Nanobody recognition of an ArsR family transcriptional regulator from Alphaproteobacteria

Target sequence: MDISTATMAFAALSQPTRLEAFRLLAQAGPDGLRAGAIADHLGVVASTLSHHLSQLEQSGLVQSRRQGRHIIYACHSTRPERLCHYLTEACGAVSVERGMQFGPLPTAARG

Starting nanobody, numbered sequentially along the chain like the target: QVQLVESGGGLVQPGRSLRLSCAASGYTISDKLMAWYRQAPGKQRELVASISAAGITKYADSVKGRFTISRDNGKNTVYLQMNSLKPEDTAVYYCNVVAYDYWGQGTQVTVSS

In silico complex, binder last:
Amino acid sequence: MDISTATMAFAALSQPTRLEAFRLLAQAGPDGLRAGAIADHLGVVASTLSHHLSQLEQSGLVQSRRQGRHIIYACHSTRPERLCHYLTEACGAVSVERGMQFGPLPTAARG
Amino acid sequence: QVQLVESGGGLVQPGRSLRLSCAASGYTISDKLMAWYRQAPGKQRELVASISAAGITKYADSVKGRFTISRDNGKNTVYLQMNSLKPEDTAVYYCNVVAYDYWGQGTQVTVSS
């Protein structure tokens, strides 16, 4: 992941509704959620949510698929972890000195 | 066949407690985002509480501090502990697998003096 990609992803998360939507999708796991379920949980109107989901998808942090008549949104399988790794990589370069731990440290099982 | 069966509803006086159960069959819920919704007569259905596979919970403001959602994956069951019940909590309570829009038939909770 390069700095341009990371900057775009962080920009997508730098809005409260988008951050909450992303966190909810992470909790839903790979099954994802319909937009209506996301709207219900966040207490936002569908048109506002549609704009935010588009921005999250454009950043690569969220993806969508068609399932019957619904669009299902889910976190990208690897990009959120790669973003976290990108941010903490500089900290990881010094982490041995402090004994820092970043999740299950073996290997970005997800790149 | 996927079935969600809610139980534990009833008529209670204000200030009392009830525990709702949602047992799933034909479907494993241990890795699913689960929710309780409620619908009072003439009102829209509203989210009451949700619990993720990791145990992260969310509550509607109207029930926060009074209701507790929990899960027992060994029994494939989700619970809603409802304390300090108010007349405003009167509704049919539904269990839901949020990702797949699977719903139970509901259990009536009536809080009245």

All structures and binding effects described here were computed and would need experimental confirmation.

Step 1. Applied to the starting design, Lys58Arg was predicted to favor binding. In the binder's CDR2, lysine had rested against the target's His41. Arginine kept that contact, reached the target's Leu24 and formed a hydrogen bond to its Gln27. The longer side chain and broad guanidinium group probably allowed it to span these helical residues. The variant became the working design.

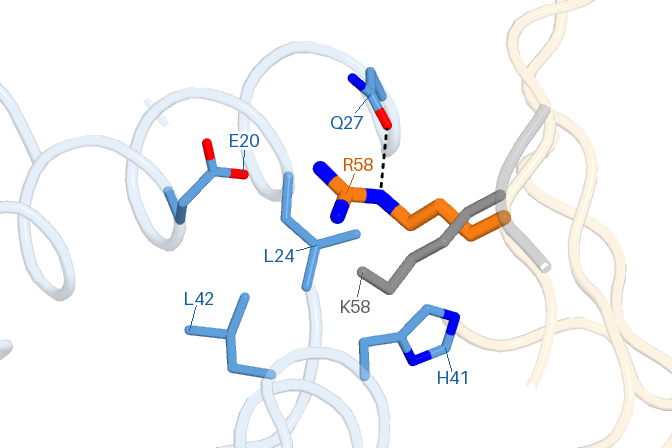
Lys58Arg near the target's Leu24, Gln27 and His41, with the old side chain gray, the new one orange and target residues blue. Here and below, any dashes link polar atoms that lie close in one sampled model; the description keeps to bonds found in a majority of the models.

Step 2. Val98Leu, in CDR3, was a predicted regression from the working design. Valine had lain against the target's Leu33 and His41. Leucine is similarly hydrophobic but longer, and the variant could not be placed reliably on the target. The extra length may have been hard to accommodate among the binder residues then surrounding it. Valine was retained.

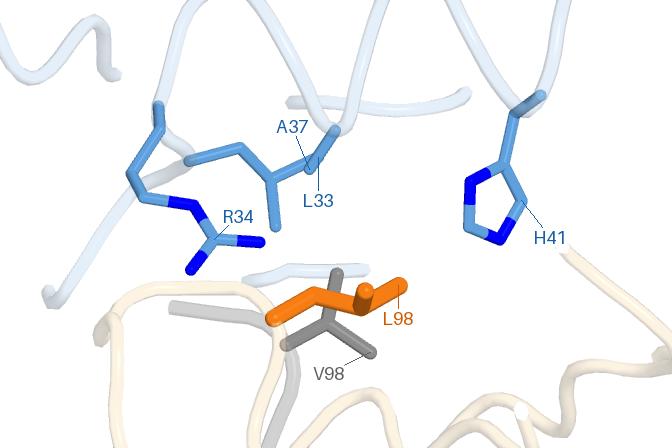
Val98Leu with the target's Leu33, Arg34, Ala37 and His41.

Step 3. The variant combining Ser52Gln, Ala99Ser and Asp101Trp showed greatly reduced binding in the prediction and was set aside. Ser52 in CDR2 had touched the target's Gln27, while in CDR3 Ala99 had touched the target's Asp31 and Asp101 had formed a salt bridge with its Arg34. The new binding geometry was uncertain. Tryptophan could not replace the charge pair, a plausible cost, although the other changes may also have contributed.

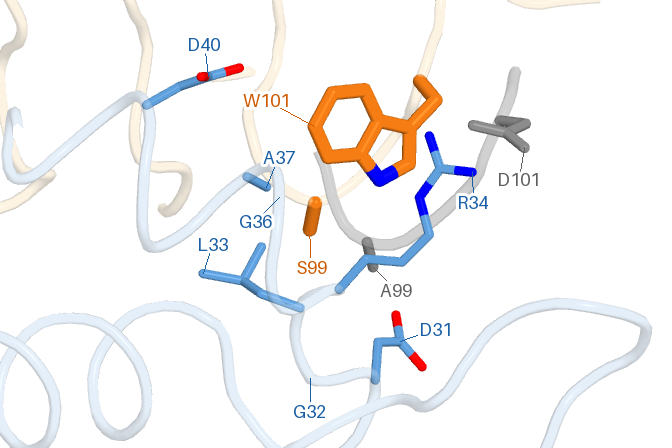
Ala99Ser and Asp101Trp beside the target's Asp31, Arg34 and neighboring residues.

Step 4. Given Tyr27Leu, Lys32Ile and Ser50Asp, the model expected sharply diminished binding. The binder's Tyr27 in CDR1 had made no lasting contact, but Lys32 had formed a salt bridge with the target's Asp31, and Ser50 in CDR2 had hydrogen-bonded to its His41. No dependable complex emerged. Removing one charge from a salt bridge and placing another at a close contact could each have been costly. None of the changes was kept.

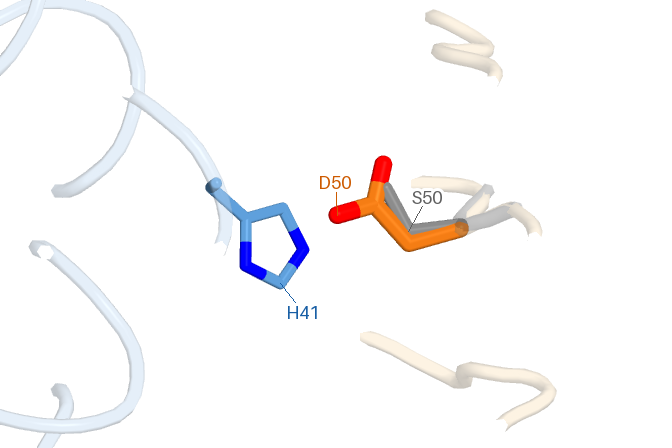
Ser50Asp beside the target's His41, with the variant superimposed on the earlier design's pose.

Step 5. With Leu33His, Ile56Leu and Tyr100Lys, the predicted hold on the target was far looser than that of the working design, which stood. The binder's Leu33 in CDR1 had met the target's Ala28 and Leu33, Ile56 in CDR2 had met its Gln27, and Tyr100 in CDR3 its Asp31 and Gln67. The variant's placement was unresolved. Polar histidine may have suited the nonpolar Ala28 and Leu33 patch poorly, but its effect was not isolated.

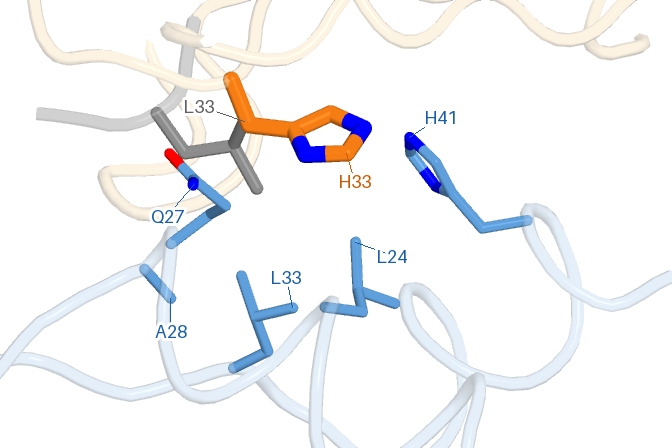
Leu33His facing the target's Leu24, Gln27, Ala28, Leu33 and His41.

Step 6. Under Asp31Thr, Ile56Ser and Val98Leu, predicted binding deteriorated, and the changes were dropped. The binder's Asp31 in CDR1 had no stable partner on the target. Serine removed most of the side chain that had lain against the target's Gln27, and Val98Leu had already been unfavorable alone in this background. With no trustworthy pose, the loss could not be divided among them.

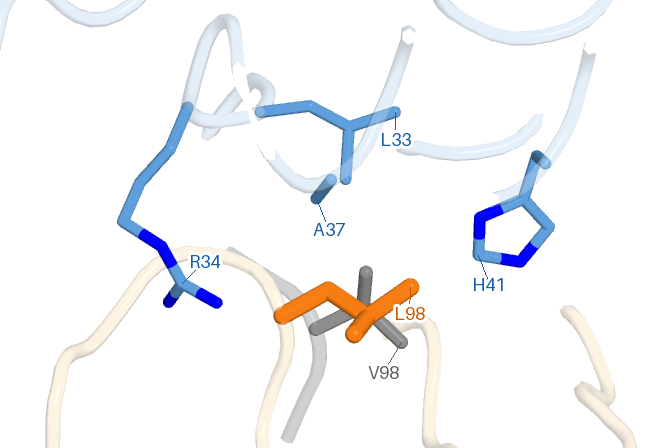
Val98Leu near the target's Leu33, Arg34, Ala37 and His41.

Step 7. Applied together, Ser50Phe, Tyr100Asp and Asp101Tyr were predicted to disfavor binding strongly. Phenylalanine could not reproduce the serine's hydrogen bond to the target's His41, and tyrosine gave up the salt bridge with its Arg34. Aspartate at binder position 100 also brought a negative charge to a site that had touched the target's Asp31. These were plausible liabilities only, since the variant had no well-defined pose. It was not pursued.

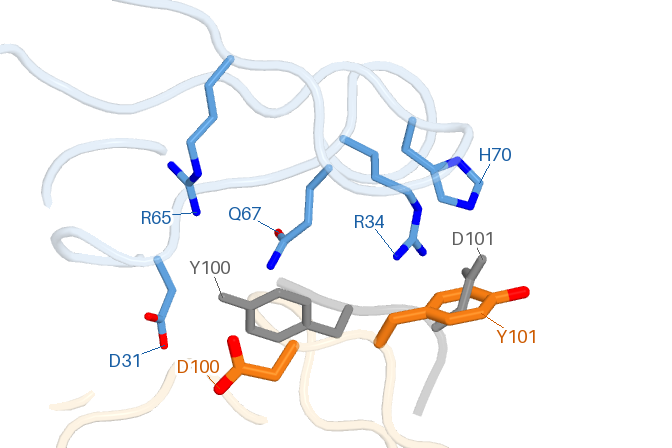
Tyr100Asp and Asp101Tyr near the target's Asp31, Arg34, Gln67 and His70, overlaid on the earlier design's pose.

Step 8. Ile56Arg alone was a large predicted regression from the working design. Isoleucine had supplied a compact nonpolar surface against the target's Gln27, whereas the arginine variant found no convincing position on the target. A long, positively charged side chain may have been too bulky here, or been repelled by the target's nearby Arg23. Isoleucine stayed.

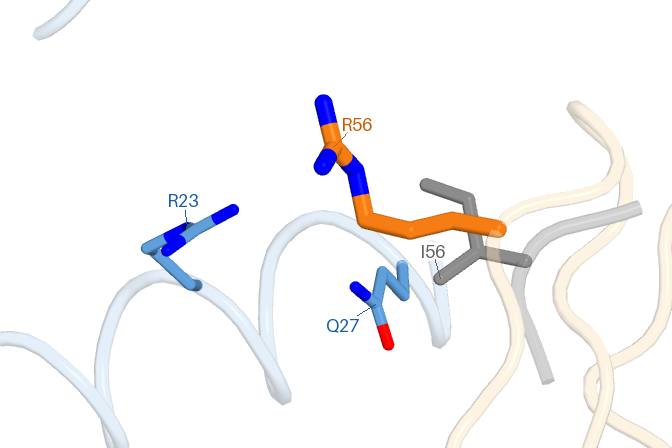
Ile56Arg with the target's Arg23 and Gln27.

Step 9. The Lys32Asn, Tyr100His and Asp101Leu variant showed much weaker computed binding and was discarded. It neutralized the binder's side of both salt bridges, those to the target's Asp31 and Arg34, and put a smaller ring where tyrosine had touched the target's Asp31 and Gln67. Its contacts could not be established. Loss of charge complementarity with the target loop was a reasonable explanation, and the result said little about histidine itself.

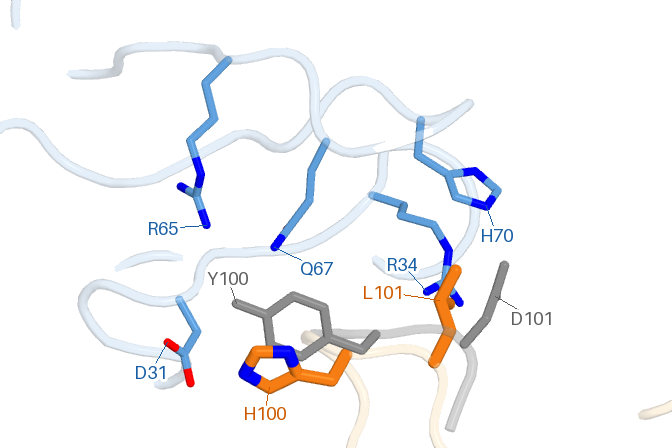
Tyr100His and Asp101Leu near the target's Asp31, Arg34, Gln67 and His70, shown on the earlier design's pose.

Step 10. Given Ser52Ala and Tyr100His, the model expected improved binding. Alanine preserved the contact with the target's Gln27, suggesting that the serine hydroxyl was dispensable. Histidine stayed against the target's Asp31 and hydrogen-bonded to it, as an imidazole ring readily can with a carboxylate. The tyrosine's contact with the target's Gln67 disappeared, as did that of the binder's Ala99 with Asp31. Neither change could be credited separately, and both entered the working design.

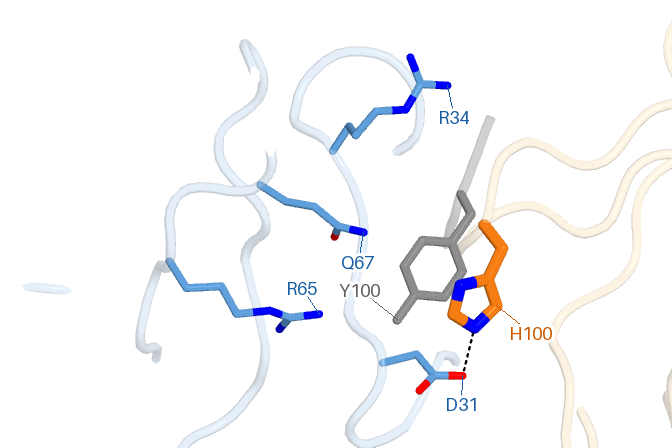
Tyr100His with the target's Asp31, Arg34, Arg65 and Gln67.

Step 11. Judged against the working design, the Leu33Phe, Arg58Tyr and Val98Leu variant had a far firmer predicted hold, and all three changes were carried forward. Phe33 kept the contacts with the target's Ala28 and Leu33 and extended to its Leu24 and Gln27. Arg58, by then modelled against the target's Leu24 and in a salt bridge with its Glu20, gave way to a tyrosine lying on Leu24 and His41. Leu98 added the target's Ala37 to the valine's contacts and made backbone hydrogen bonds with its Arg34, one joining the two main chains.

The binder's Asn96 and Val97 also gained hydrogen bonds to Arg34, and Ala99 again touched the target's Asp31, while His100 left Asp31 and Ser50 lost its packing against His41. The larger side chains probably covered the helical surface more fully and settled CDR3 along the target loop. Since Val98Leu had been unfavorable alone, its value apparently depended on the surrounding residues.

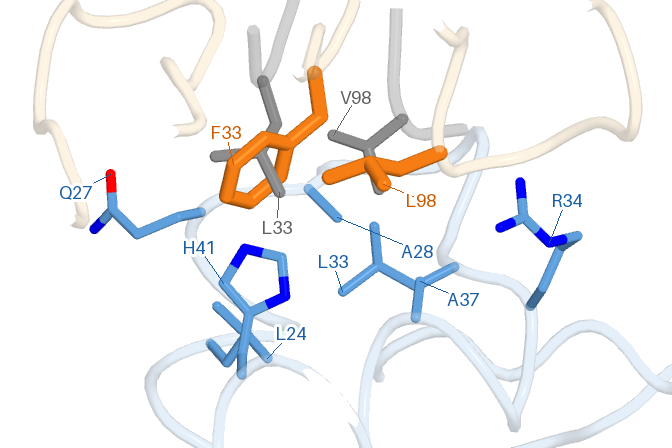
Leu33Phe and Val98Leu against the target's Leu24, Gln27, Ala28, Leu33, Arg34, Ala37 and His41.

Step 12. With Ala54Met and Ile56Thr, both in CDR2, predicted binding held roughly steady. Ala54 had only grazed the target's Gln27, and methionine found no consistent partner. Threonine exchanged the isoleucine's packing against Gln27 for a hydrogen bond, apparently an even trade. The working design was left as it was.

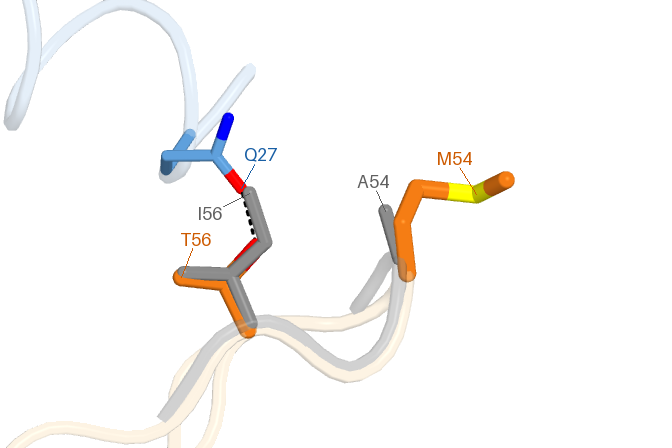
Ile56Thr and Ala54Met beside the target's Gln27.

Step 13. Applied alone, Ile56Thr was predicted to be about neutral for binding and was not adopted. Threonine, branched like isoleucine, both touched the target's Gln27 and hydrogen-bonded to it. An added hydrogen bond need not bring a net gain, because both partners must first give up bonds to water.

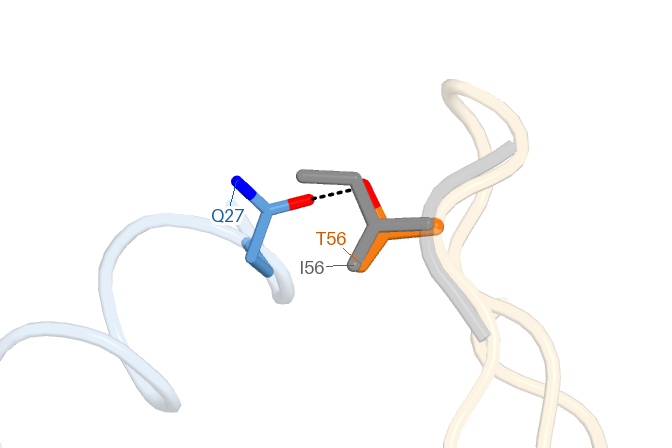
Ile56Thr beside the target's Gln27.

Step 14. The pair Ala52Val and Asp101Gly was a steep predicted regression and was rejected. Valine still met the target's Gln27, but the binder's Phe33 shifted from that residue toward His41. Asp101, which in the working design lay against the target's His70 and hydrogen-bonded to it, became a glycine that merely brushed the target's Arg34. The binder's Leu98 lost its main-chain pairing with Arg34, and His100 its backbone hydrogen bond to the same residue. Glycine may have loosened CDR3, valine may have crowded Phe33, or both.

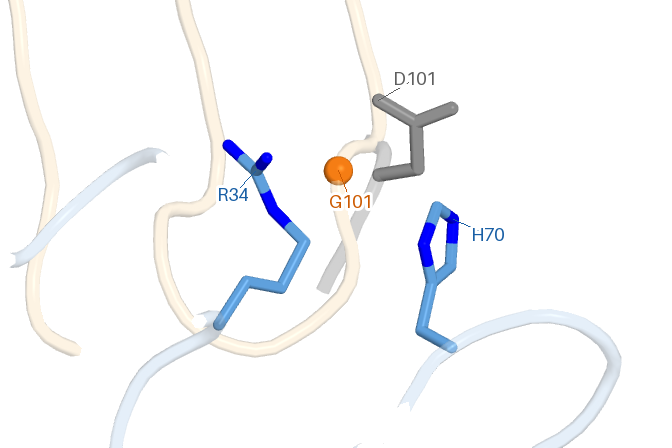
Asp101Gly with the target's Arg34 and His70.

Step 15. The Ala54Met, Ile56Thr and Tyr59Phe variant showed essentially unchanged binding in the model, so the working design remained. Thr56 again touched and hydrogen-bonded to the target's Gln27. Met54 made no persistent contact, nor did either aromatic residue at position 59 in CDR2. Positions 54 and 59 appeared to lie outside the main interface.

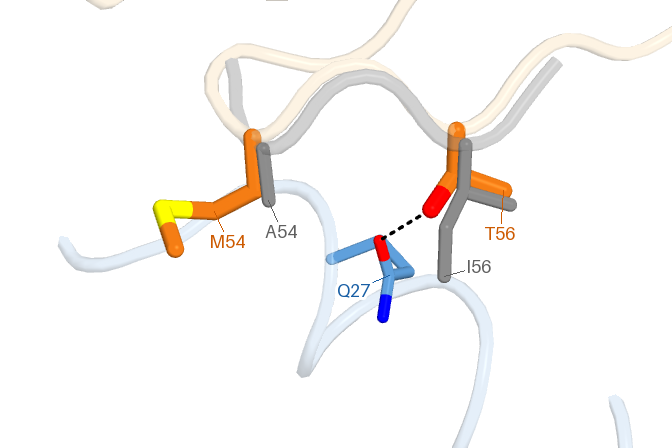
Ile56Thr and Ala54Met near the target's Gln27.

Step 16. Given Phe33Ser, Leu98Trp and Ala99Glu, the model expected greatly diminished binding. Serine removed the ring that had covered the target's Leu24, Gln27, Ala28 and Leu33. Tryptophan added bulk where leucine had fitted among the target's Leu33, Ala37 and His41, and glutamate placed a negative charge beside its Asp31. No reliable pose was available to distinguish lost packing from crowding or repulsion, and the changes were abandoned.

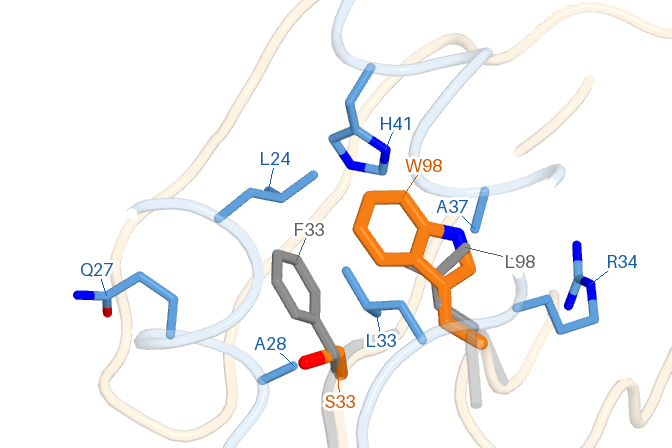
Leu98Trp and Phe33Ser near the target's Leu24, Ala28, Leu33, Ala37 and His41, superimposed on the earlier design's pose.

Step 17. With Ala54Leu, Leu98Pro and His100Tyr, the predicted hold on the target was looser, and the working design was kept. Leu54 made no regular contact. Proline retained the backbone hydrogen bonds with the target's Arg34 and the contact with its Leu33, but no longer reached Ala37 or His41. Tyr100 touched the target's Asp31 and Gln67 and hydrogen-bonded to Asp31, replacing the histidine's bonds to Arg34 and Gln67. The binder's Val97 also lost its bond to Arg34. New packing of the binder's Phe33 and Ser50 against His41 apparently did not make up for these losses.

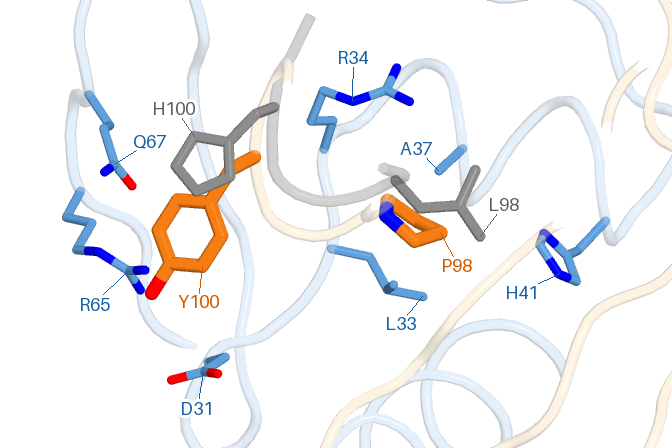
Leu98Pro and His100Tyr with the target's Asp31, Leu33, Arg34, Ala37, His41 and Gln67.

Step 18. Under Ala54Thr, Leu98Val and Ala99Leu, predicted binding deteriorated markedly, and none was retained. Position 54 had made only a glancing contact with the target's Gln27. Valine shortened the side chain that had reached the target's Ala37, while leucine enlarged the small residue next to its Asp31. Either CDR3 change might have disturbed the fit along the target loop, but the complex was too uncertain to show this.

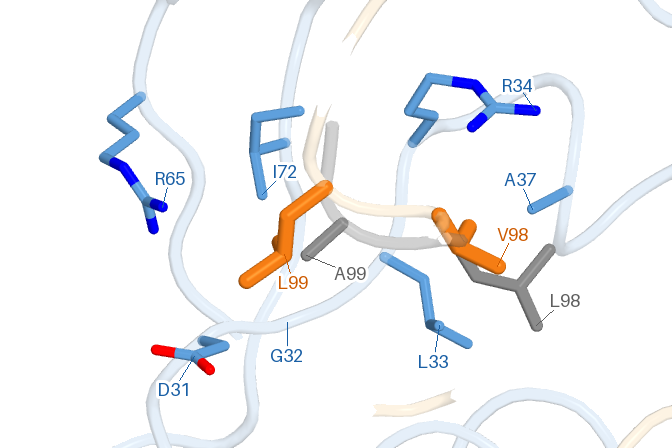
Ala99Leu and Leu98Val near the target's Asp31, Leu33, Arg34 and Ala37, overlaid on the earlier design's pose.

The best design overall was that of step 11, which differed from the start by Leu33Phe, Ser52Ala, Lys58Tyr, Val98Leu and Tyr100His. Its interface was modelled with confidence, and its predicted binding was far better than that of the starting nanobody.

Final sequence: QVQLVESGGGLVQPGRSLRLSCAASGYTISDKFMAWYRQAPGKQRELVASIAAAGITYYADSVKGRFTISRDNGKNTVYLQMNSLKPEDTAVYYCNVLAHDYWGQGTQVTVSS

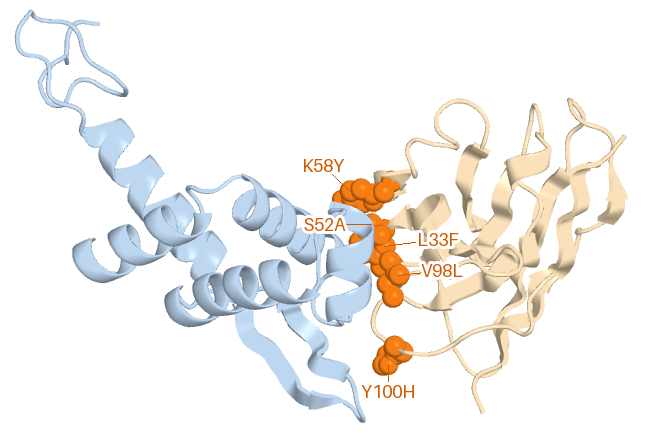
The whole final complex, with the target pale blue, the binder pale orange and side chains differing from the start as orange spheres.

The predictions favored a binder that covered the target's Leu24, Ala28, Leu33, Ala37 and His41 with aromatic rings at positions 33 and 58 and a leucine at 98, introduced as a set. Around this core, the binder's Ser50 hydrogen-bonded to the target's His41, and framework residues Tyr37 and Leu47 met its Asp40. Beside the target's Gln27, the predictions favored a small residue at binder position 52 and a compact isoleucine or threonine at 56, while positions 54 and 59 offered no evident gain.

Along the target loop and adjoining strands, the favored arrangement was polar. The binder's Lys32 paired with the target's Asp31, and CDR3 hydrogen-bonded to Arg34, largely through backbone interactions. A small Ala99 lay against Asp31, with His100 and Asp101 bonding to the target's Gln67 and His70, respectively.

The clearest single change to avoid was arginine at binder position 56. On the weaker evidence of combined changes, the predictions also disfavored removing the charge at 32 or 101, placing a polar residue at 33, enlarging 50, 52 or 99, and putting proline or tryptophan at 98.